User: The target is anaphase-promoting complex subunit 2 from a flowering plant, possibly just one domain: MIDSSKTSVYGGSCEELLVGDEEGERCVASIEDQIRIEMTIYEKFIMGMLTNFGSMALDRIHNTLKMFCVADPTYDKSLQQLQSFLSGLVSEEKLELRDGMYFLKK

The starting binder is this nanobody: DVQLVESGGGVVQPGGSLRLSCVASGYTGKFLFMGWYRQAPGKEREKVAHIAFDGLALYADSAKGRFTISRDESKNTVYLQMNSLRPEDTAAYYCRAVRMESLREYWGQGTLVTVSS

Modelled complex:
């Protein structure tokens, strides 16, 4: 059994649907799914901020979440991870992004 | 201007309970969130619990399952029910509020909680 070079990828749960010629991107998708789940509790809070301010830039949303969050759940996401989550909301037509500002989609 | 006044602190034995209250005055608009912080002697101030305008409540690990944050919108008041108190909960407890429109933050002067055996 060859076991020598499989030390690197513990990216959450992976589903193995096909024979091993599939790329490892399924593990990456599982990690992104975990981030999405963890951020779901903040979705209403973000929507409420946008309702009151009209629009907010990525860094302002990020800093306000850091201000609101407590240790459990901890908000430990990077700007890039937050941006990825917000991009998902844009794809779901909950938000729109214009000139670096996020708006609530009506 | 906004003033936050805490009450409900005191001395209790381990396993006891206290209910803290924080009344906001001088402002009739909405808060983005309100919450409780604490600072034990010789330690940094730490978050205990926050409650958002929509009722979402978040807790520190040390408080989860023992403390409950709640609010009364009609009275601009936030509460912290503290059960199963431990000596390590001994601290000054501070109320914090963040205004919705300006994101300005306000702090109370604190109320002392002492849990001693």
């Amino acid at each position: 059994m060859i076991d020598s070079s499989k030390t690197s990828v513990y990216g959450g749960s992976c589903e193995e649907l096909l024979v091993g010629d599939e790329e490892g991107e399924r593990c990456v998708a599982s990690i992104e799914d975990q981030i999405r789940i963890e951020m779901t509790i903040y979705e209403k809070f973000i929507m409420g901020m946008l309702t009151n301010f009209g629009s907010m830039a990525l860094d302002r949303i990020h800093n306000t979440l850091k201000m609101f969050c407590v240790a459990d759940p901890t908000y430990d996401k990077s700007l890039q991870q937050l941006q990825s989550f917000l991009s998902g909301l844009v794809s779901e037509e909950k938000l729109e992004l214009r000139d670096g500002m996020y708006f609530l989609k009506k | 201007d906004v003033q936050l006044v805490e009450s409900g602190g005191g001395v209790v034995q381990p396993g006891g309970s206290l209910r803290l209250s924080c009344v906001a005055s001088g402002y009739t608009g909405k808060f983005l969130f309100m919450g409780w912080y604490r600072q034990a002697p010789g330690k940094e101030r730490e978050k205990v619990a926050h409650i958002a305008f929509d009722g979402l409540a978040l807790y520190a690990d040390s408080a989860k399952g023992r403390f409950t944050i709640s609010r009364d919108e009609s009275k601009n008041t936030v509460y912290l029910q503290m059960n199963s108190l431990r000596p390590e909960d001994t601290a000054a407890y501070y109320c914090r509020a963040v205004r919705m429109e300006s994101l300005r933050e306000y702090w109370g002067q604190g109320t002392l909680v002492t849990v001693s055996s």

How does it sit?

Model: Mostly against target helices. Numbering each chain sequentially, binder Leu32 and Phe33 in CDR1 cover target Phe45, Met49, Met67 and Phe68. CDR2 gathers around Phe45, Phe68 and the following loop, with binder His50 hydrogen-bonding to the Phe68 backbone. CDR3 reaches target Met67, Asn52 and Phe53. All structures and binding effects here are model predictions, not experimental findings.

User: Tighter or looser binding after mutating the binder's leucine 32 to glycine, alanine 52 to arginine and arginine 96 to aspartate?

Model: Much looser, by prediction, with no reliable pose. Leu32 and Ala52 both lie against target Phe45, while Arg96 grazes Met67. Removing a hydrophobic side chain and adding a bulky charge probably suits this oily patch poorly, but the three effects can't be separated.

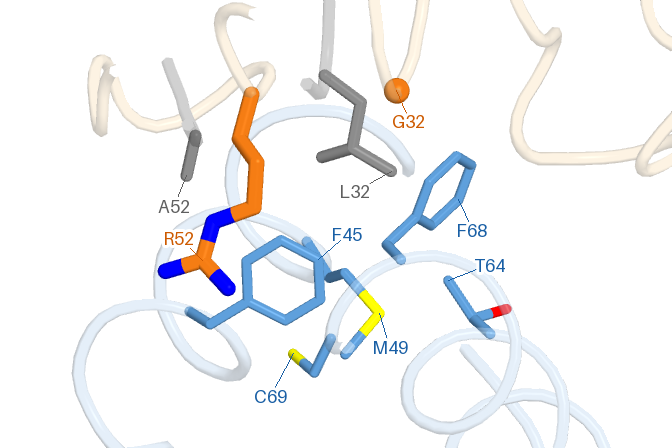
Alanine 52 to arginine and leucine 32 to glycine near target Phe45, Met49 and Phe68, with old side chains gray, new ones orange and target residues blue. Dashes in these pictures mark polar contacts in a single prediction; only those that persist from model to model count as bonds in the text.

User: Tell me whether leucine 56 to valine, in CDR2, affects binding.

Model: It doesn't appear to in the model. Valine keeps leucine's contact with target Phe68 and adds Lys44, so a shorter hydrophobic side chain seems tolerated. The starting sequence remains the working design.

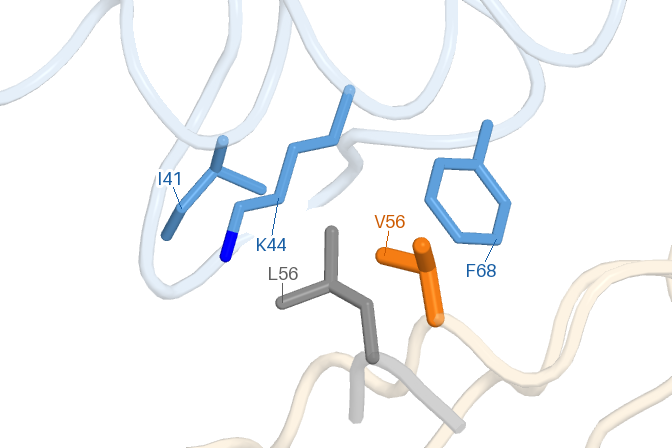
Leucine 56 to valine beside target Ile41, Lys44 and Phe68.

User: Would the alanine 52 to glutamate variant outcompete the working design?

Model: No, it is predicted to lose badly, and no dependable pose emerges. Binder Ala52 nestles against target Phe45 and Phe68, where glutamate would presumably be both cramped and cut off from water.

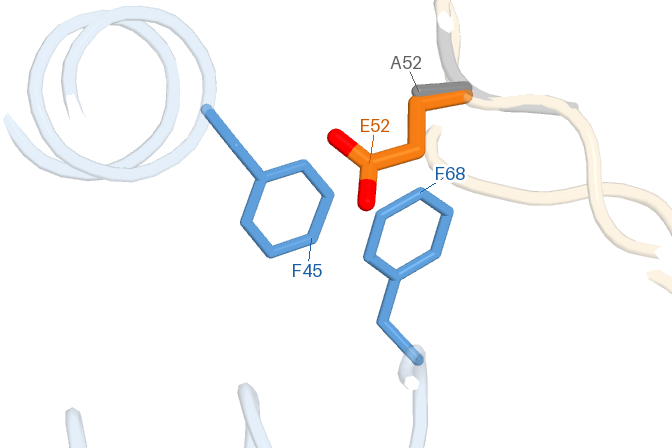
Alanine 52 to glutamate, overlaid on the earlier pose near target Phe45 and Phe68.

User: Should I prioritize alanine 52 to leucine?

Model: No, predicted binding falls, and the pose is again uncertain. Leucine is chemically suited to the target's two aromatic rings, so size is the likely problem. Its smaller penalty suggests that glutamate's charge adds a further cost.

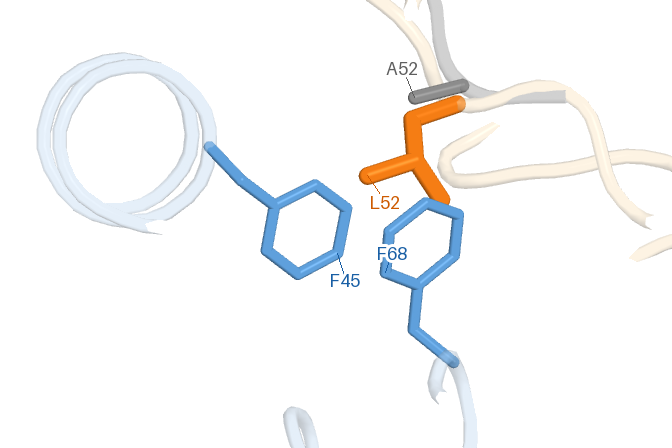
Alanine 52 to leucine, overlaid on the earlier pose near target Phe45 and Phe68.

User: Tighter or looser after isoleucine 51 to phenylalanine?

Model: Far looser in the model, which finds no convincing pose. Binder Ile51 only brushes target Phe68, so contacts don't explain this. A larger ring might disturb the base of CDR2, displacing its neighbors His50 and Ala52.

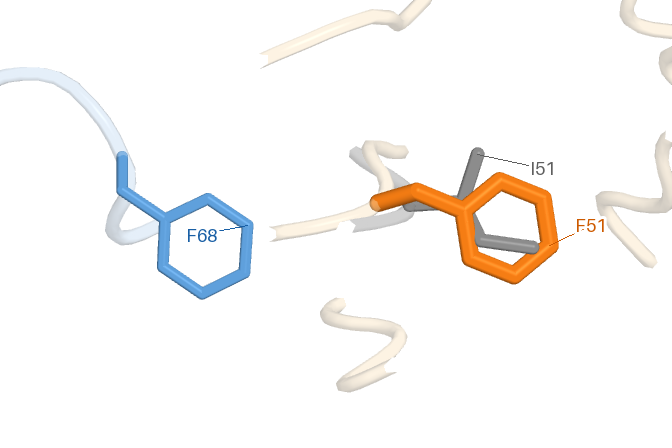
Isoleucine 51 to phenylalanine, overlaid on the earlier pose near target Phe68.

User: Tell me whether this CDR3 set affects binding: methionine 100 to phenylalanine, serine 102 to glycine and glutamate 105 to aspartate.

Model: It seems to: predicted binding improves, and all three enter the working design. Binder Phe100 keeps methionine's contact with target Asn52 and adds target Phe53, while positions 102 and 105 make no lasting contact before or after. Aromatic packing is a plausible reason, though this round can't assign credit.

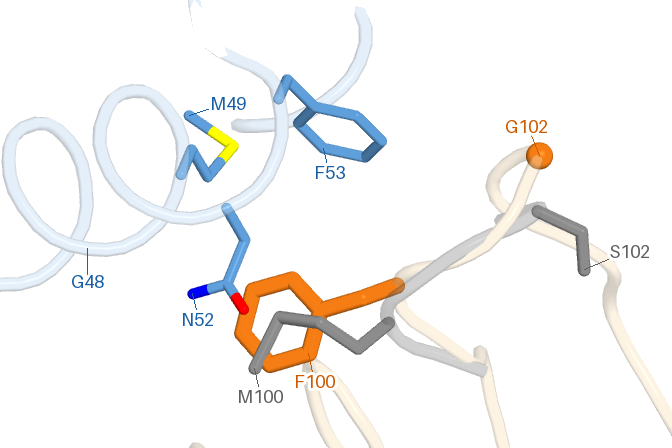
Methionine 100 to phenylalanine and serine 102 to glycine, with target Met49, Asn52 and Phe53.

User: Would a variant with phenylalanine 33 to arginine, phenylalanine 53 to tryptophan and leucine 103 to alanine outcompete the working design?

Model: No, it is expected to lose, and it docks differently. Binder residue 33 leaves target Met67 and Phe68 for Asn52 and Phe53. Binder residue 53 moves from Phe45 and Gly48 to the helix spanning Asn63 to Phe68, hydrogen-bonding to Thr64, and Ala103 loses steady contact. The new interactions apparently don't make up for the old.

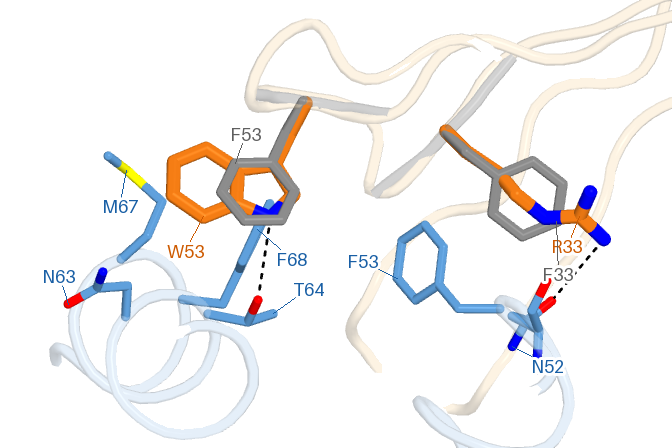
Phenylalanine 53 to tryptophan and phenylalanine 33 to arginine near target Asn52, Thr64 and Phe68, with the old binder overlaid on the new pose.

User: Should I prioritize leucine 32 to glutamine?

Model: No, computed binding falls sharply, leaving no trustworthy pose. Glutamine is about leucine's size, but brings a polar amide to target Phe45 and Met49. That suggests this CDR1 position needs to be hydrophobic.

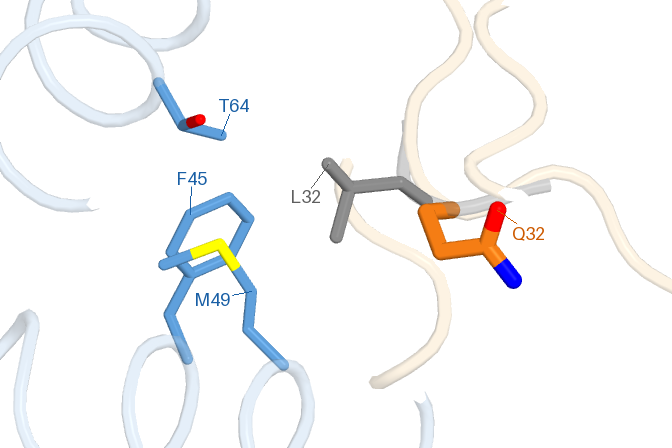
Leucine 32 to glutamine, overlaid on the earlier pose near target Phe45, Met49 and Thr64.

User: Tighter or looser after leucine 32 to aspartate, phenylalanine 53 to tyrosine and leucine 103 to glutamate?

Model: Much looser, the model predicts, with no settled pose. Two acids replace leucines lying against target Phe45, Met49 and Phe53, and the ring beside target Gly48 gains a hydroxyl. Burying charge is probably costly, but no single mutation can be blamed.

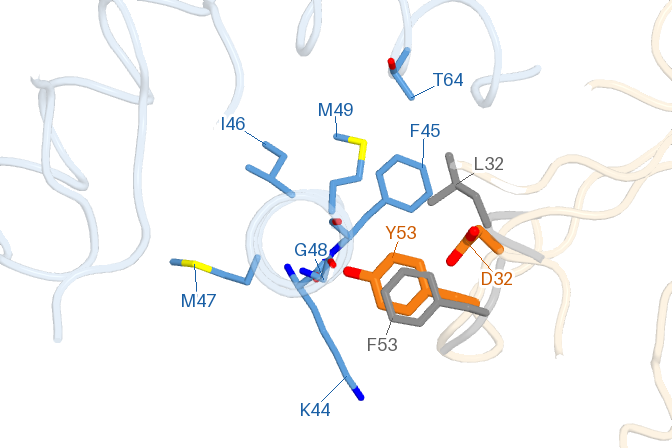
Phenylalanine 53 to tyrosine and leucine 32 to aspartate, overlaid on the earlier pose near target Phe45, Gly48 and Met49.

User: Tell me whether returning phenylalanine 100 to methionine affects binding.

Model: It seems to: predicted binding weakens. Both side chains touch target Asn52 and Phe53 here, so the rigid ring may simply fit them better. Since binder Gly102 and Asp105 stay in place, this shows that Phe100 contributes in its own right, and it is kept.

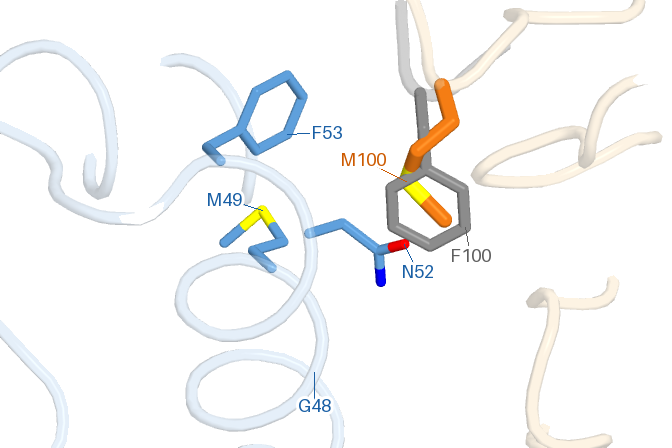
Phenylalanine 100 to methionine beside target Met49, Asn52 and Phe53.

User: Would the phenylalanine 53 to leucine variant outcompete the working design?

Model: Yes, by prediction it would, so it becomes the working design. This CDR2 side chain shifts from target Phe45 and Gly48 to target Asn52 and Phe53. Binder Leu32 gains target Phe53 and Thr64, while binder Lys47 loses its hydrogen bond to the Cys69 backbone. Leucine may let the surfaces settle together better.

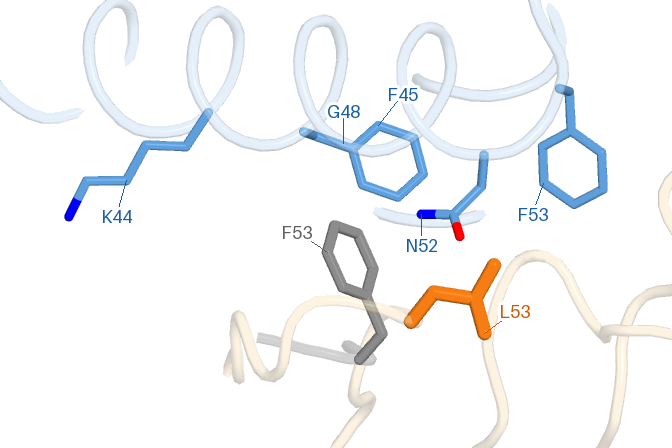
Phenylalanine 53 to leucine among target Phe45, Gly48, Asn52 and Phe53.

User: Should I prioritize aspartate 54 to phenylalanine?

Model: Yes, predicted binding rises greatly, and the mutation is carried forward. Binder Asp54 scarcely reaches target Gly48, whereas phenylalanine lies against Phe45, Gly48 and Met49. Glycine has no side chain, so the ring can probably rest close to the helix between hydrophobic neighbors, covering a patch that an acid suits poorly.

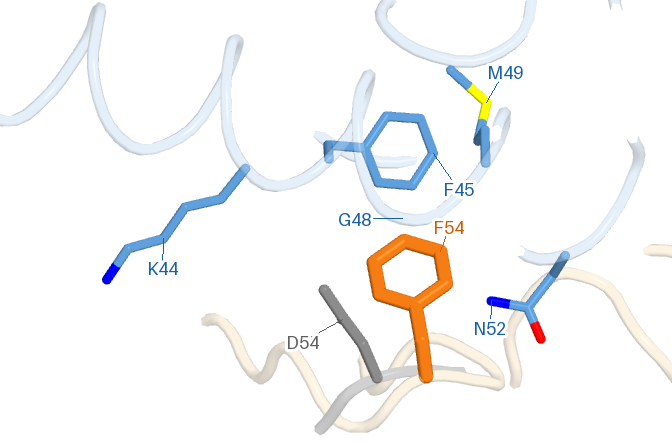
Aspartate 54 to phenylalanine beside target Phe45, Gly48 and Met49.

User: Tighter or looser after arginine 96 to lysine?

Model: Looser, as modelled. In the working design, Arg96 in CDR3 hydrogen-bonds to the backbone of target Met67, which lysine hardly touches. The charge is unchanged, so arginine's reach and hydrogen-bonding geometry probably matter.

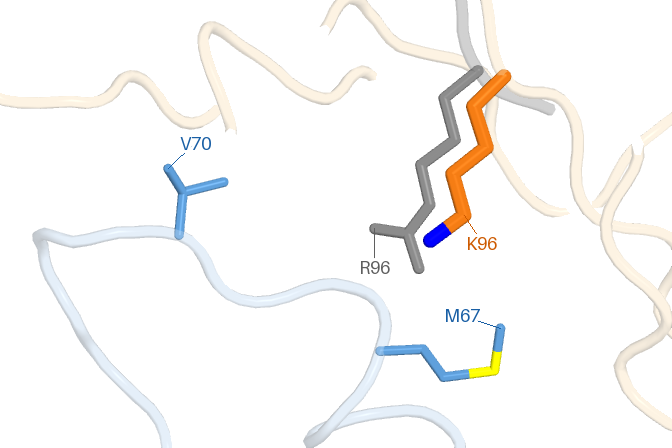
Arginine 96 to lysine near target Met67 and Val70.

User: Tell me whether phenylalanine 33 to lysine, alanine 52 to arginine and leucine 53 to isoleucine affect binding.

Model: They seem to: computed binding weakens greatly, and no credible pose remains. Binder Phe33 and Ala52 both meet target Phe68, and Leu53 touches Asn52. Two long, charged side chains at that aromatic center are likely suspects, though isoleucine's effect is unknown.

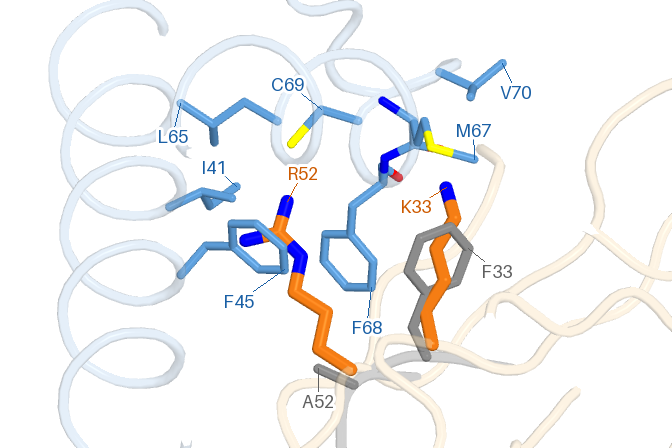
Alanine 52 to arginine and phenylalanine 33 to lysine, overlaid on the earlier pose near target Phe45, Met67 and Phe68.

User: Would the arginine 96 to tryptophan variant outcompete the working design?

Model: No, it is predicted to lose by a wide margin. Like lysine, tryptophan gives up the hydrogen bond to target Met67. Binder His50 also loses target Val70, and binder Leu56 loses Lys44, so the bulky ring may unsettle the wider interface.

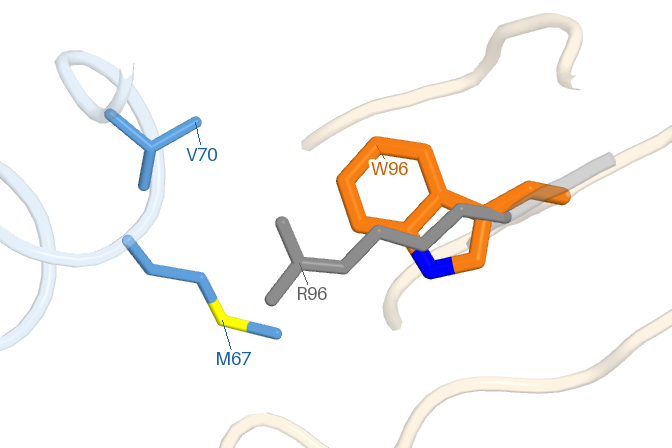
Arginine 96 to tryptophan near target Met67 and Val70.

User: Should I prioritize leucine 103 to glycine?

Model: No, expected binding falls. Binder Leu103 now rests on target Asn63, Thr64 and Met67, while glycine only skims Met67. New contacts elsewhere apparently don't compensate, and glycine may also loosen CDR3.

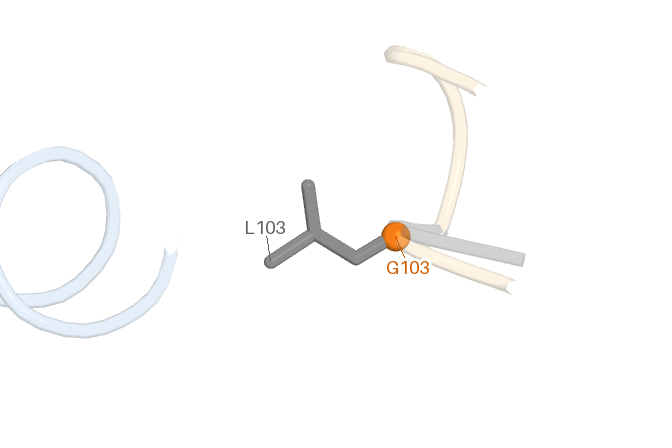
Leucine 103 to glycine, with the old binder overlaid on the new pose.

User: Which design comes out best?

Model: The working design, which carries Leu53, Phe54, Phe100, Gly102 and Asp105: DVQLVESGGGVVQPGGSLRLSCVASGYTGKFLFMGWYRQAPGKEREKVAHIALFGLALYADSAKGRFTISRDESKNTVYLQMNSLRPEDTAAYYCRAVRFEGLRDYWGQGTLVTVSS

It is predicted to bind far better than the start, with a confidently modelled interface.

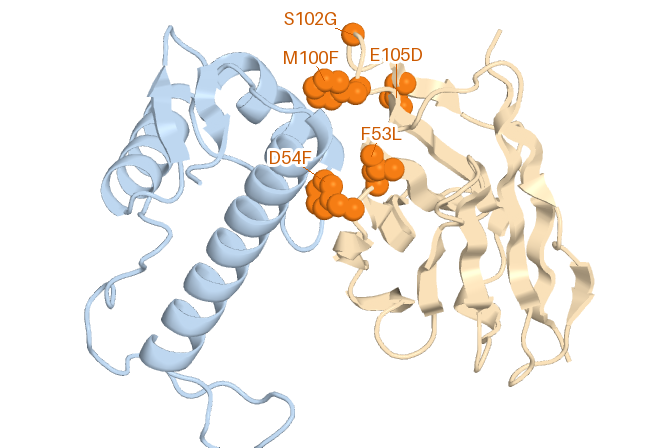
The final complex, target pale blue and binder pale orange, with side chains that differ from the start as orange spheres.

User: What does this target want from a binder?

Model: The predictions favor hydrophobic cover over target Phe45, Met49, Phe53, Met67 and Phe68. On the binder, that means phenylalanine at 54 over the target's Gly48, phenylalanine at 100 against its Phe53, Met56 and Arg60, and leucine at 32, 53 and 103. Position 56 accepts leucine or valine. Binder Phe33 and His50 also hold target Phe68, though neither is changed alone.

They also favor a small residue at binder position 52, isoleucine over phenylalanine at 51, and arginine at 96 to bond with the target's Met67 backbone. Avoid polar or charged groups at 32, bulk or charge at 52, and stripping the side chain from 103.